Side-chain replacements in a minibinder against a Hymenobacter oxidoreductase

The target was an SgcJ/EcaC family oxidoreductase from Hymenobacter, or possibly one domain of it: MPLLALSTFTYGQTKTDEAQINKILDGYMAVDTNTKKLNFDVLLSNSTEDASWVNIVGMHWKGRETMRKAFHAMFEERDMFKNVPFEKKSTTIRFVTPDVAIASVVTHVGEFFPPDGVNRGFNVNPAADEMGTMVFVKKNGKWLFTSGQNTVVDARAVDPMK

The starting design was a minibinder of 71 residues: IIDEPSKGMTYAQVADKLAEATEAIDAAKPSDEKLLADVDELIQFVQDSDLDDFEKAMLIYSVVKHLLIDR

Backbone model:
Amino acid sequence: MPLLALSTFTYGQTKTDEAQINKILDGYMAVDTNTKKLNFDVLLSNSTEDASWVNIVGMHWKGRETMRKAFHAMFEERDMFKNVPFEKKSTTIRFVTPDVAIASVVTHVGEFFPPDGVNRGFNVNPAADEMGTMVFVKKNGKWLFTSGQNTVVDARAVDPMK
Amino acid sequence: IIDEPSKGMTYAQVADKLAEATEAIDAAKPSDEKLLADVDELIQFVQDSDLDDFEKAMLIYSVVKHLLIDR
């Protein structure tokens, strides 16, 4: 009885764990609303205080409050992403331990023109997929985001010899 | 390439000068040595500006990508 019950509970908990993480990711990516924009409040309210983010150009924002300020500056104070759609394409979740998970998230990002959204020719960033590695930890029965890094899937880098 | 200092320029003014300069460089089709010198000049132009570090990084990235990577 006890050993069999423990095994069943652990399996059922893993299914619930994946659902909790997907709920955070779907909220962050605005999947439920299909508004094609990021909802940083969903991510930040489900983050550890010491969470960090590494953006596409390698800036490392250490701490949830630093992340909050940086995201607001990027999306509220700058017009770069004003009309740029973000769309979640896929999510893969791997449990490293019962309390640590890594999500690999592919997002399609529309064409944009750093840093003010005005196309000047030299500053065209074409539409591309971006790959996010996002680490989640379970604390007090709740899954929280704690570390993320974003990079661009550059088709030119796939075959550098050709 | 740019004979005007960037200090005191707005973000849009710096970006507009870079657009003019990159267009001129593209039209001139310079040798590799001249191209690298021109890119160094544009990087210095951005670095000398009053823009914040994020703005500088994005403009420098765009110039390098356009002139050196996308060629």

The site centred on a target loop bearing Pro114, Pro115, Asp116, Arg120 and Phe122, together with a nonpolar patch that included Val57, Met59, Met74 and Met80. The binder presented its first and third helices, surrounding target Phe122 and laying its own Phe54 on the methionines. Binder Asp16, Asp52 and Asp70 formed salt bridges with target Arg120, Arg78 and Arg156, respectively.

All complexes were modelled, and all binding outcomes were predicted from them rather than measured. Each mutant was made from, and compared with, the best binder so far, called the baseline.

Introduced together into the starting binder, alanine 19 to histidine, isoleucine 69 to alanine and aspartate 70 to alanine were a predicted setback for binding. Ala19 had rested against target Arg120 and Phe122, while Asp70 had paired with target Arg156. The mutant could not be placed reliably, so crowding at position 19 and loss of the salt bridge remained only possible causes.

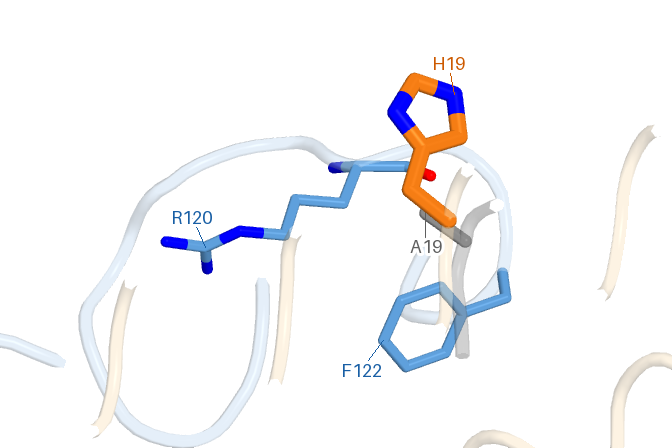
Alanine 19 to histidine beside target Arg120 and Phe122, with the old side chain gray, the new one orange and target residues blue. Dashes in these pictures mark polar contacts in a single prediction; the description keeps to bonds found in a majority of the models.

The mutant combining alanine 19 to phenylalanine with methionine 58 to isoleucine looked like a worse binder than the baseline in the models. Met58 had lain against target Val57 and Pro114. A shorter, branched isoleucine may have reached them poorly, or the ring at 19 may have been too bulky, but no dependable complex emerged to decide the matter.

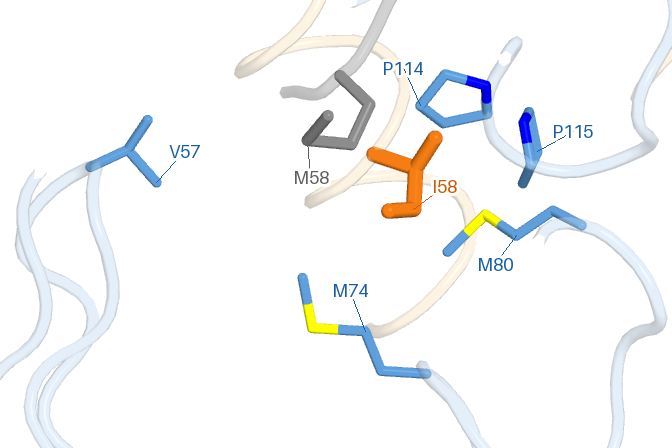
Methionine 58 to isoleucine among target Val57, Met74, Met80, Pro114 and Pro115.

In the calculations, alanine 15 to tyrosine, isoleucine 69 to glutamate and aspartate 70 to tryptophan were predicted to weaken binding. A large ring replaced the methyl group that had touched target Arg120, and the acid paired with target Arg156 was removed. With the binding geometry uncertain, there was no evidence that Glu69 took over that pairing.

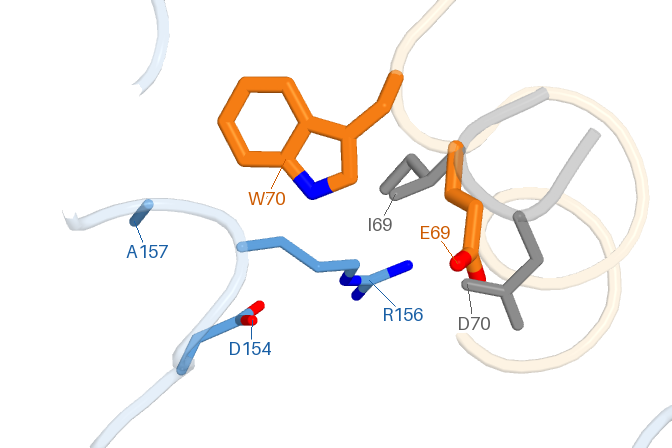
Aspartate 70 to tryptophan and isoleucine 69 to glutamate, overlaid on the earlier pose near target Asp154, Arg156 and Ala157.

A mutant carrying alanine 15 to glutamine and leucine 59 to isoleucine was built from the same baseline and was computed to be the weaker binder. Ala15 had met target Arg120, and Leu59 target Pro115 and Phe122. Added length or altered branching may have spoiled the fit against this loop, although the new contacts could not be established.

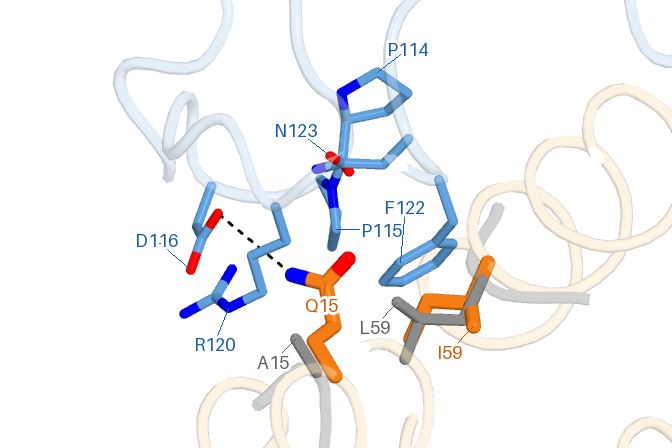
Alanine 15 to glutamine and leucine 59 to isoleucine near target Pro115, Arg120 and Phe122.

Introduced as a pair, methionine 58 to tryptophan and lysine 65 to aspartate were a predicted improvement. Trp58 kept the contact with target Pro114 and exchanged Val57 for Met74 and Phe112, though binder Phe54 drew away from target Arg78 and Met80. Position 65 went from glancing contacts to no persistent ones. The broad indole ring therefore seemed the likelier contributor, but neither replacement was tested alone. Both entered the baseline.

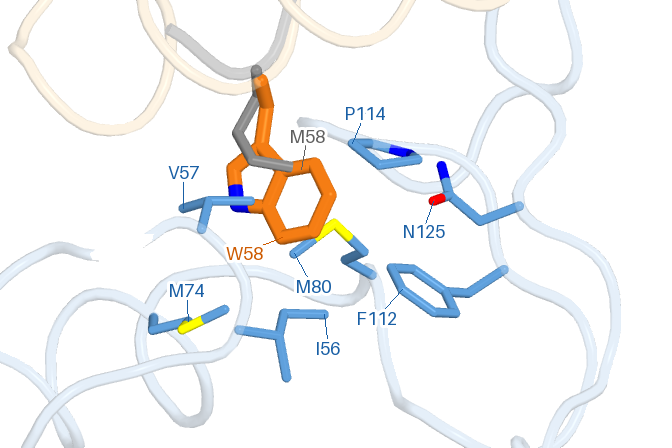
Methionine 58 to tryptophan among target Val57, Met74, Met80, Phe112 and Pro114.

The alanine 57 to lysine mutant looked neither better nor worse than this baseline in predicted binding. The longer side chain lay against target Met59, which alanine had only grazed, and binder Phe54 regained target Arg78. These extra contacts brought no evident benefit, and the replacement was set aside.

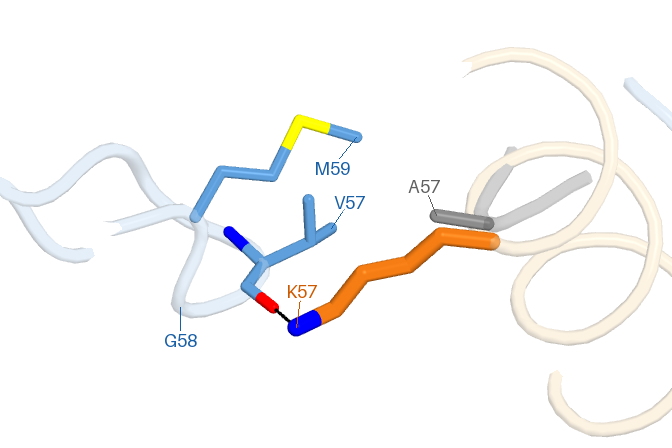
Alanine 57 to lysine beside target Val57, Gly58 and Met59.

Alanine 12 to aspartate with leucine 59 to isoleucine was predicted to weaken binding. Asp12 formed a salt bridge with target Arg120, which also gained a hydrogen bond to binder Tyr11 but lost its bridge to binder Asp16. Ile59 touched target Pro115 as well as Phe122, while binder Ala19 and Trp58 lost target Phe122 and Met74, respectively. The new ion pair apparently displaced an existing one instead of adding to it.

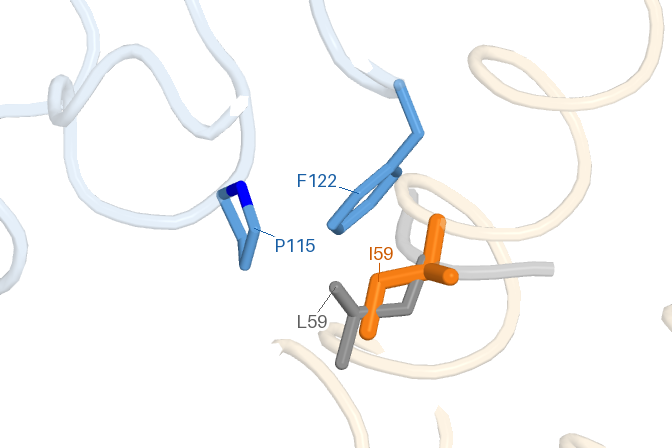
Leucine 59 to isoleucine beside target Pro115 and Phe122.

Aspartate 16 to glutamine and aspartate 53 to valine were built into the baseline, giving a far weaker predicted binder. Asp16 had paired with target Arg120, whereas Asp53 had scarcely reached target Met59. Loss of the salt bridge was a plausible cause, but the mutant had no well-defined placement, and valine might also have unsettled the third helix.

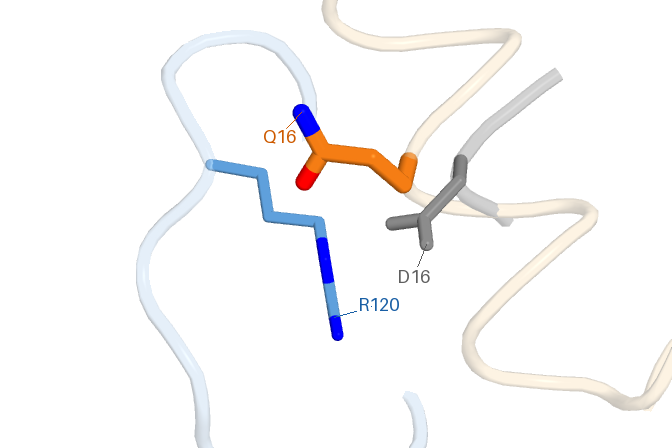
Aspartate 16 to glutamine beside target Arg120.

Introduced into the same binder, aspartate 16 to tyrosine and glutamate 55 to glutamine were a severe setback for predicted binding. In the baseline, these acids had formed salt bridges with target Arg120 and Arg78. Neither new residue carried a charge, and no convincing complex formed, suggesting that one or both arginines needed an acidic partner.

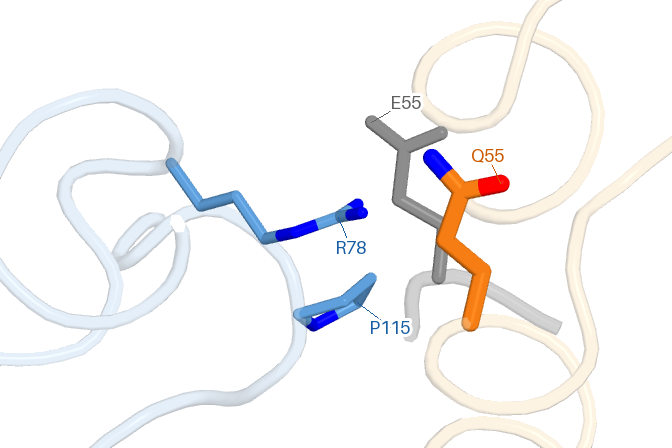
Glutamate 55 to glutamine beside target Arg78 and Pro115.

The mutant with tyrosine 11 to methionine, threonine 22 to isoleucine and alanine 57 to lysine looked like a better binder in the models. Met11 lay on target Pro115 and Asp116, where the baseline tyrosine had met only Asp116. Ile22 offered target Phe122 a wholly nonpolar side chain, while Lys57 merely brushed target Met59. Binder Phe54 recovered target Arg78 and Met80, and Trp58 lost target Met74. Better packing on the loop may have helped, though the credit could not be divided. All three were carried forward.

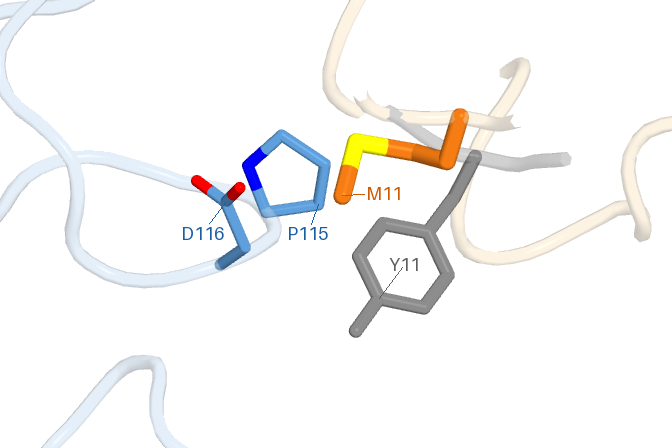
Tyrosine 11 to methionine beside target Pro115 and Asp116.

Leucine 18 to isoleucine was predicted to leave binding about unchanged. Either isomer rested on target Phe122, and binder Ala19 picked up a contact with target Arg120. This position seemed tolerant of altered branching, and the baseline kept its leucine.

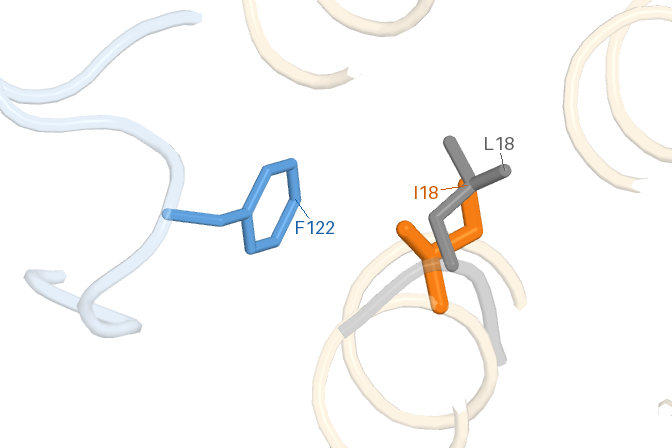
Leucine 18 to isoleucine beside target Phe122.

A mutant was built with alanine 15 to methionine, glutamate 55 to asparagine and leucine 59 to phenylalanine. It was computed to be much the weaker binder. Two side chains facing target Arg120, Pro115 and Phe122 had grown, and an acid near target Arg78 had gone. Crowding and lost charge were both plausible, but no trustworthy structure distinguished them.

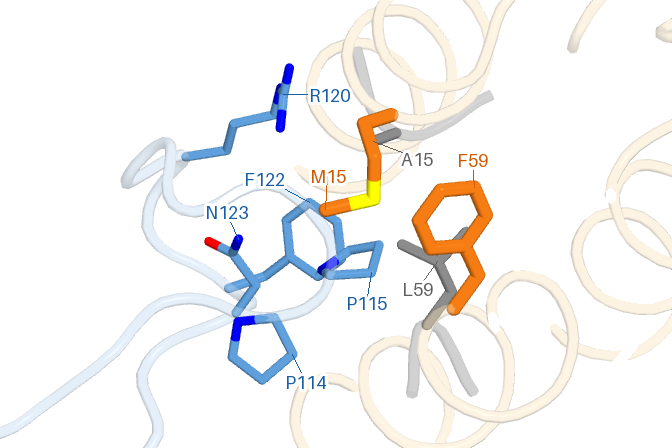
Alanine 15 to methionine and leucine 59 to phenylalanine near target Pro115, Arg120 and Phe122.

Introduced together, phenylalanine 54 to tyrosine, tryptophan 58 to isoleucine and serine 62 to leucine were a predicted setback. The binder adopted a different pose. Position 54 left target Met74, Arg78 and Met80 for Val152 and Asp154. Position 58 lost target Met80, Phe112 and Pro114, and position 62 lost target Phe122 and Asn123, both making only faint contacts elsewhere. As a group, the former residues probably helped to fix the orientation of the third helix.

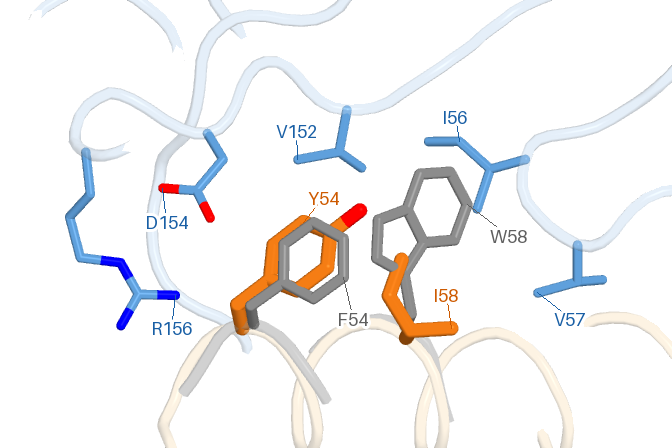
Tryptophan 58 to isoleucine and phenylalanine 54 to tyrosine near target Ile56, Val57, Val152 and Asp154, with the old binder overlaid on the new pose.

The glutamate 55 to aspartate mutant looked like a far better binder than the baseline in the models. Glu55 had by then only skimmed target Arg78 and Pro115, whereas Asp55 formed a salt bridge with the arginine and sat against the proline. Binder Trp58 also gained target Met59. Removing one methylene group presumably held the same charge in a better position, with less flexibility to lose on binding. This mutant became the baseline.

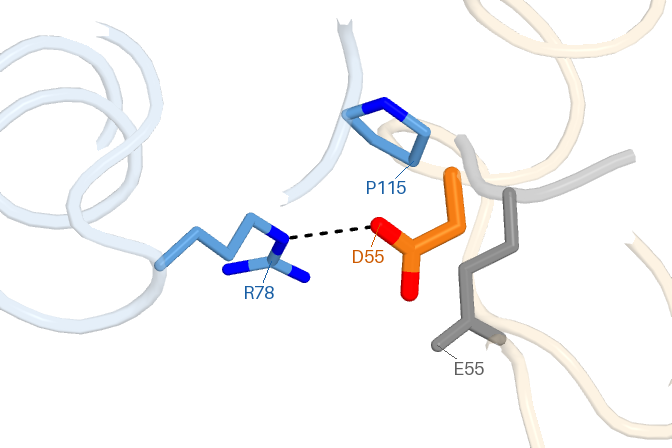
Glutamate 55 to aspartate beside target Arg78 and Pro115.

Threonine 10 to serine, methionine 11 to tyrosine and lysine 57 to alanine were predicted to weaken binding greatly. Position 10 made no lasting contact in either form, and Ala57 still touched target Met59, as Lys57 now had. Tyr11 kept target Asp116 but traded Pro115 for Arg78. That shift cast suspicion on position 11, although the contacts hardly explained so large a loss.

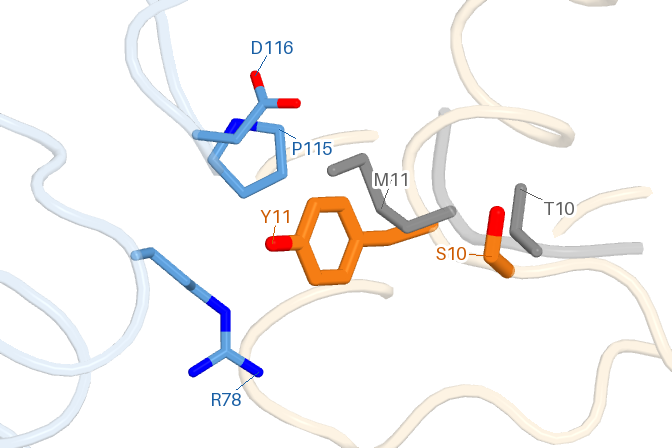
Methionine 11 to tyrosine and threonine 10 to serine, shown with target Arg78, Pro115 and Asp116.

Built from the baseline, the mutant with isoleucine 22 to arginine and aspartate 70 to glutamate was predicted to be neither stronger nor weaker. Arg22 preserved the contact with target Phe122, which binder Leu59 also reached. Glu70 formed a salt bridge with target Arg156, from which Asp70 had drifted. The cost of shedding water may have offset that attraction, and neither replacement was retained.

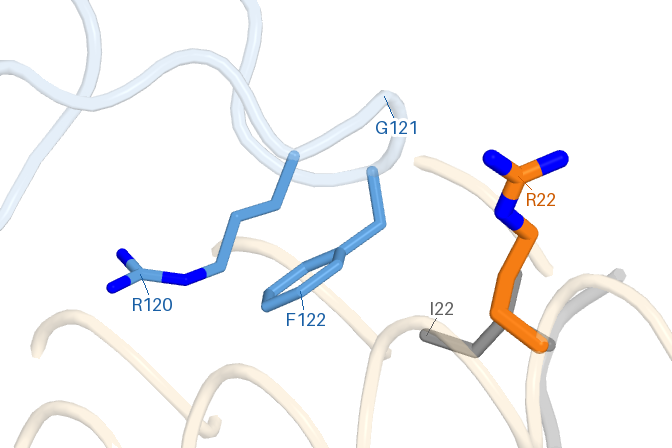
Isoleucine 22 to arginine beside target Arg120, Gly121 and Phe122.

Introduced alone, leucine 59 to aspartate was a setback for predicted binding. Leucine had nestled against target Pro115, which aspartate hardly reached. Binder Val63 also lost target Phe122, although Ala19 gained target Arg120. A short, charged side chain appeared ill suited to this nonpolar surface.

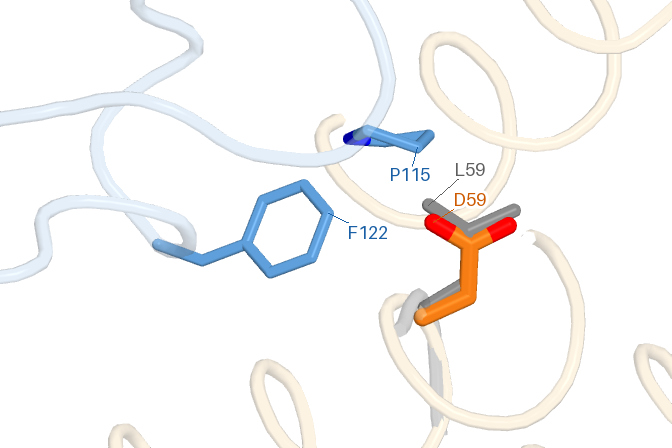
Leucine 59 to aspartate beside target Pro115 and Phe122.

The mutant with alanine 19 to tryptophan, aspartate 55 to glutamine and tryptophan 58 to phenylalanine looked like a far worse binder in the models. Trp19 found room against target Arg120 and Phe122. Gln55 made a hydrogen bond to the backbone of target Pro115, but the bridge to Arg78 was gone. Phe58 kept target Phe112 and Pro114 and added Asn125, while losing Ile56, Val57, Met59 and Met80. Binder Lys57 also lost target Met59. The missing charge and smaller ring were both likely contributors.

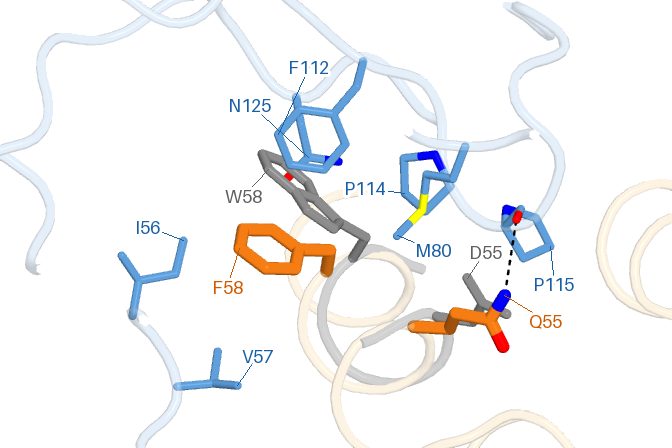
Tryptophan 58 to phenylalanine and aspartate 55 to glutamine near target Phe112, Pro114 and Pro115, with the old binder overlaid on the new pose.

The best design was thus the baseline established by glutamate 55 to aspartate, and it was predicted to bind far better than the start, with a confidently modelled interface. It carried Met11, Ile22, Asp55, Lys57, Trp58 and Asp65: IIDEPSKGMTMAQVADKLAEAIEAIDAAKPSDEKLLADVDELIQFVQDSDLDDFDKKWLIYSVVDHLLIDR

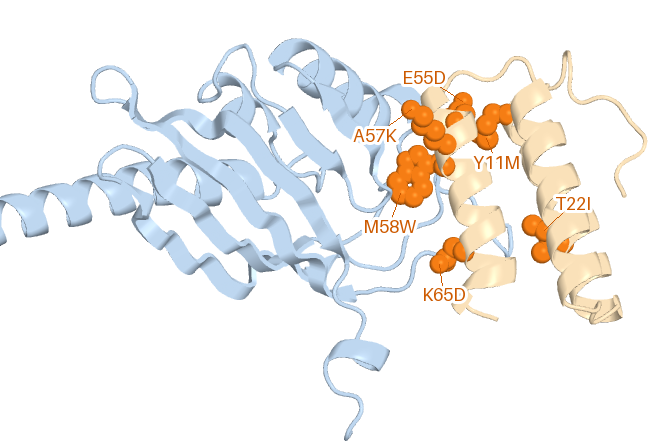
The whole final complex, with the target pale blue, the binder pale orange and side chains that differ from the start as orange spheres.

The predictions favored a binder that combined nonpolar packing with well-placed acids. The clearest preference was for aspartate at binder position 55, which joined Asp52 at target Arg78, while Asp16 held target Arg120. Binder Phe54 and Trp58 covered the methionine-rich patch, and Met11 and Leu59 lay on target Pro115. Binder Leu18, Ala19, Ile22, Ser62, Val63 and His66 enclosed target Phe122, with some latitude at 18 and 22.

The predictions disfavored aspartate at binder position 59. On the less direct evidence of combined replacements, they also disfavored reshaping that leucine, enlarging the alanines at 15 and 19, neutralizing the acids at 16 and 55, and shrinking Trp58. Mutants that added salt bridges at positions 12 or 70 brought no predicted gain, suggesting that the placement of a charge counted for more than the formation of another ion pair.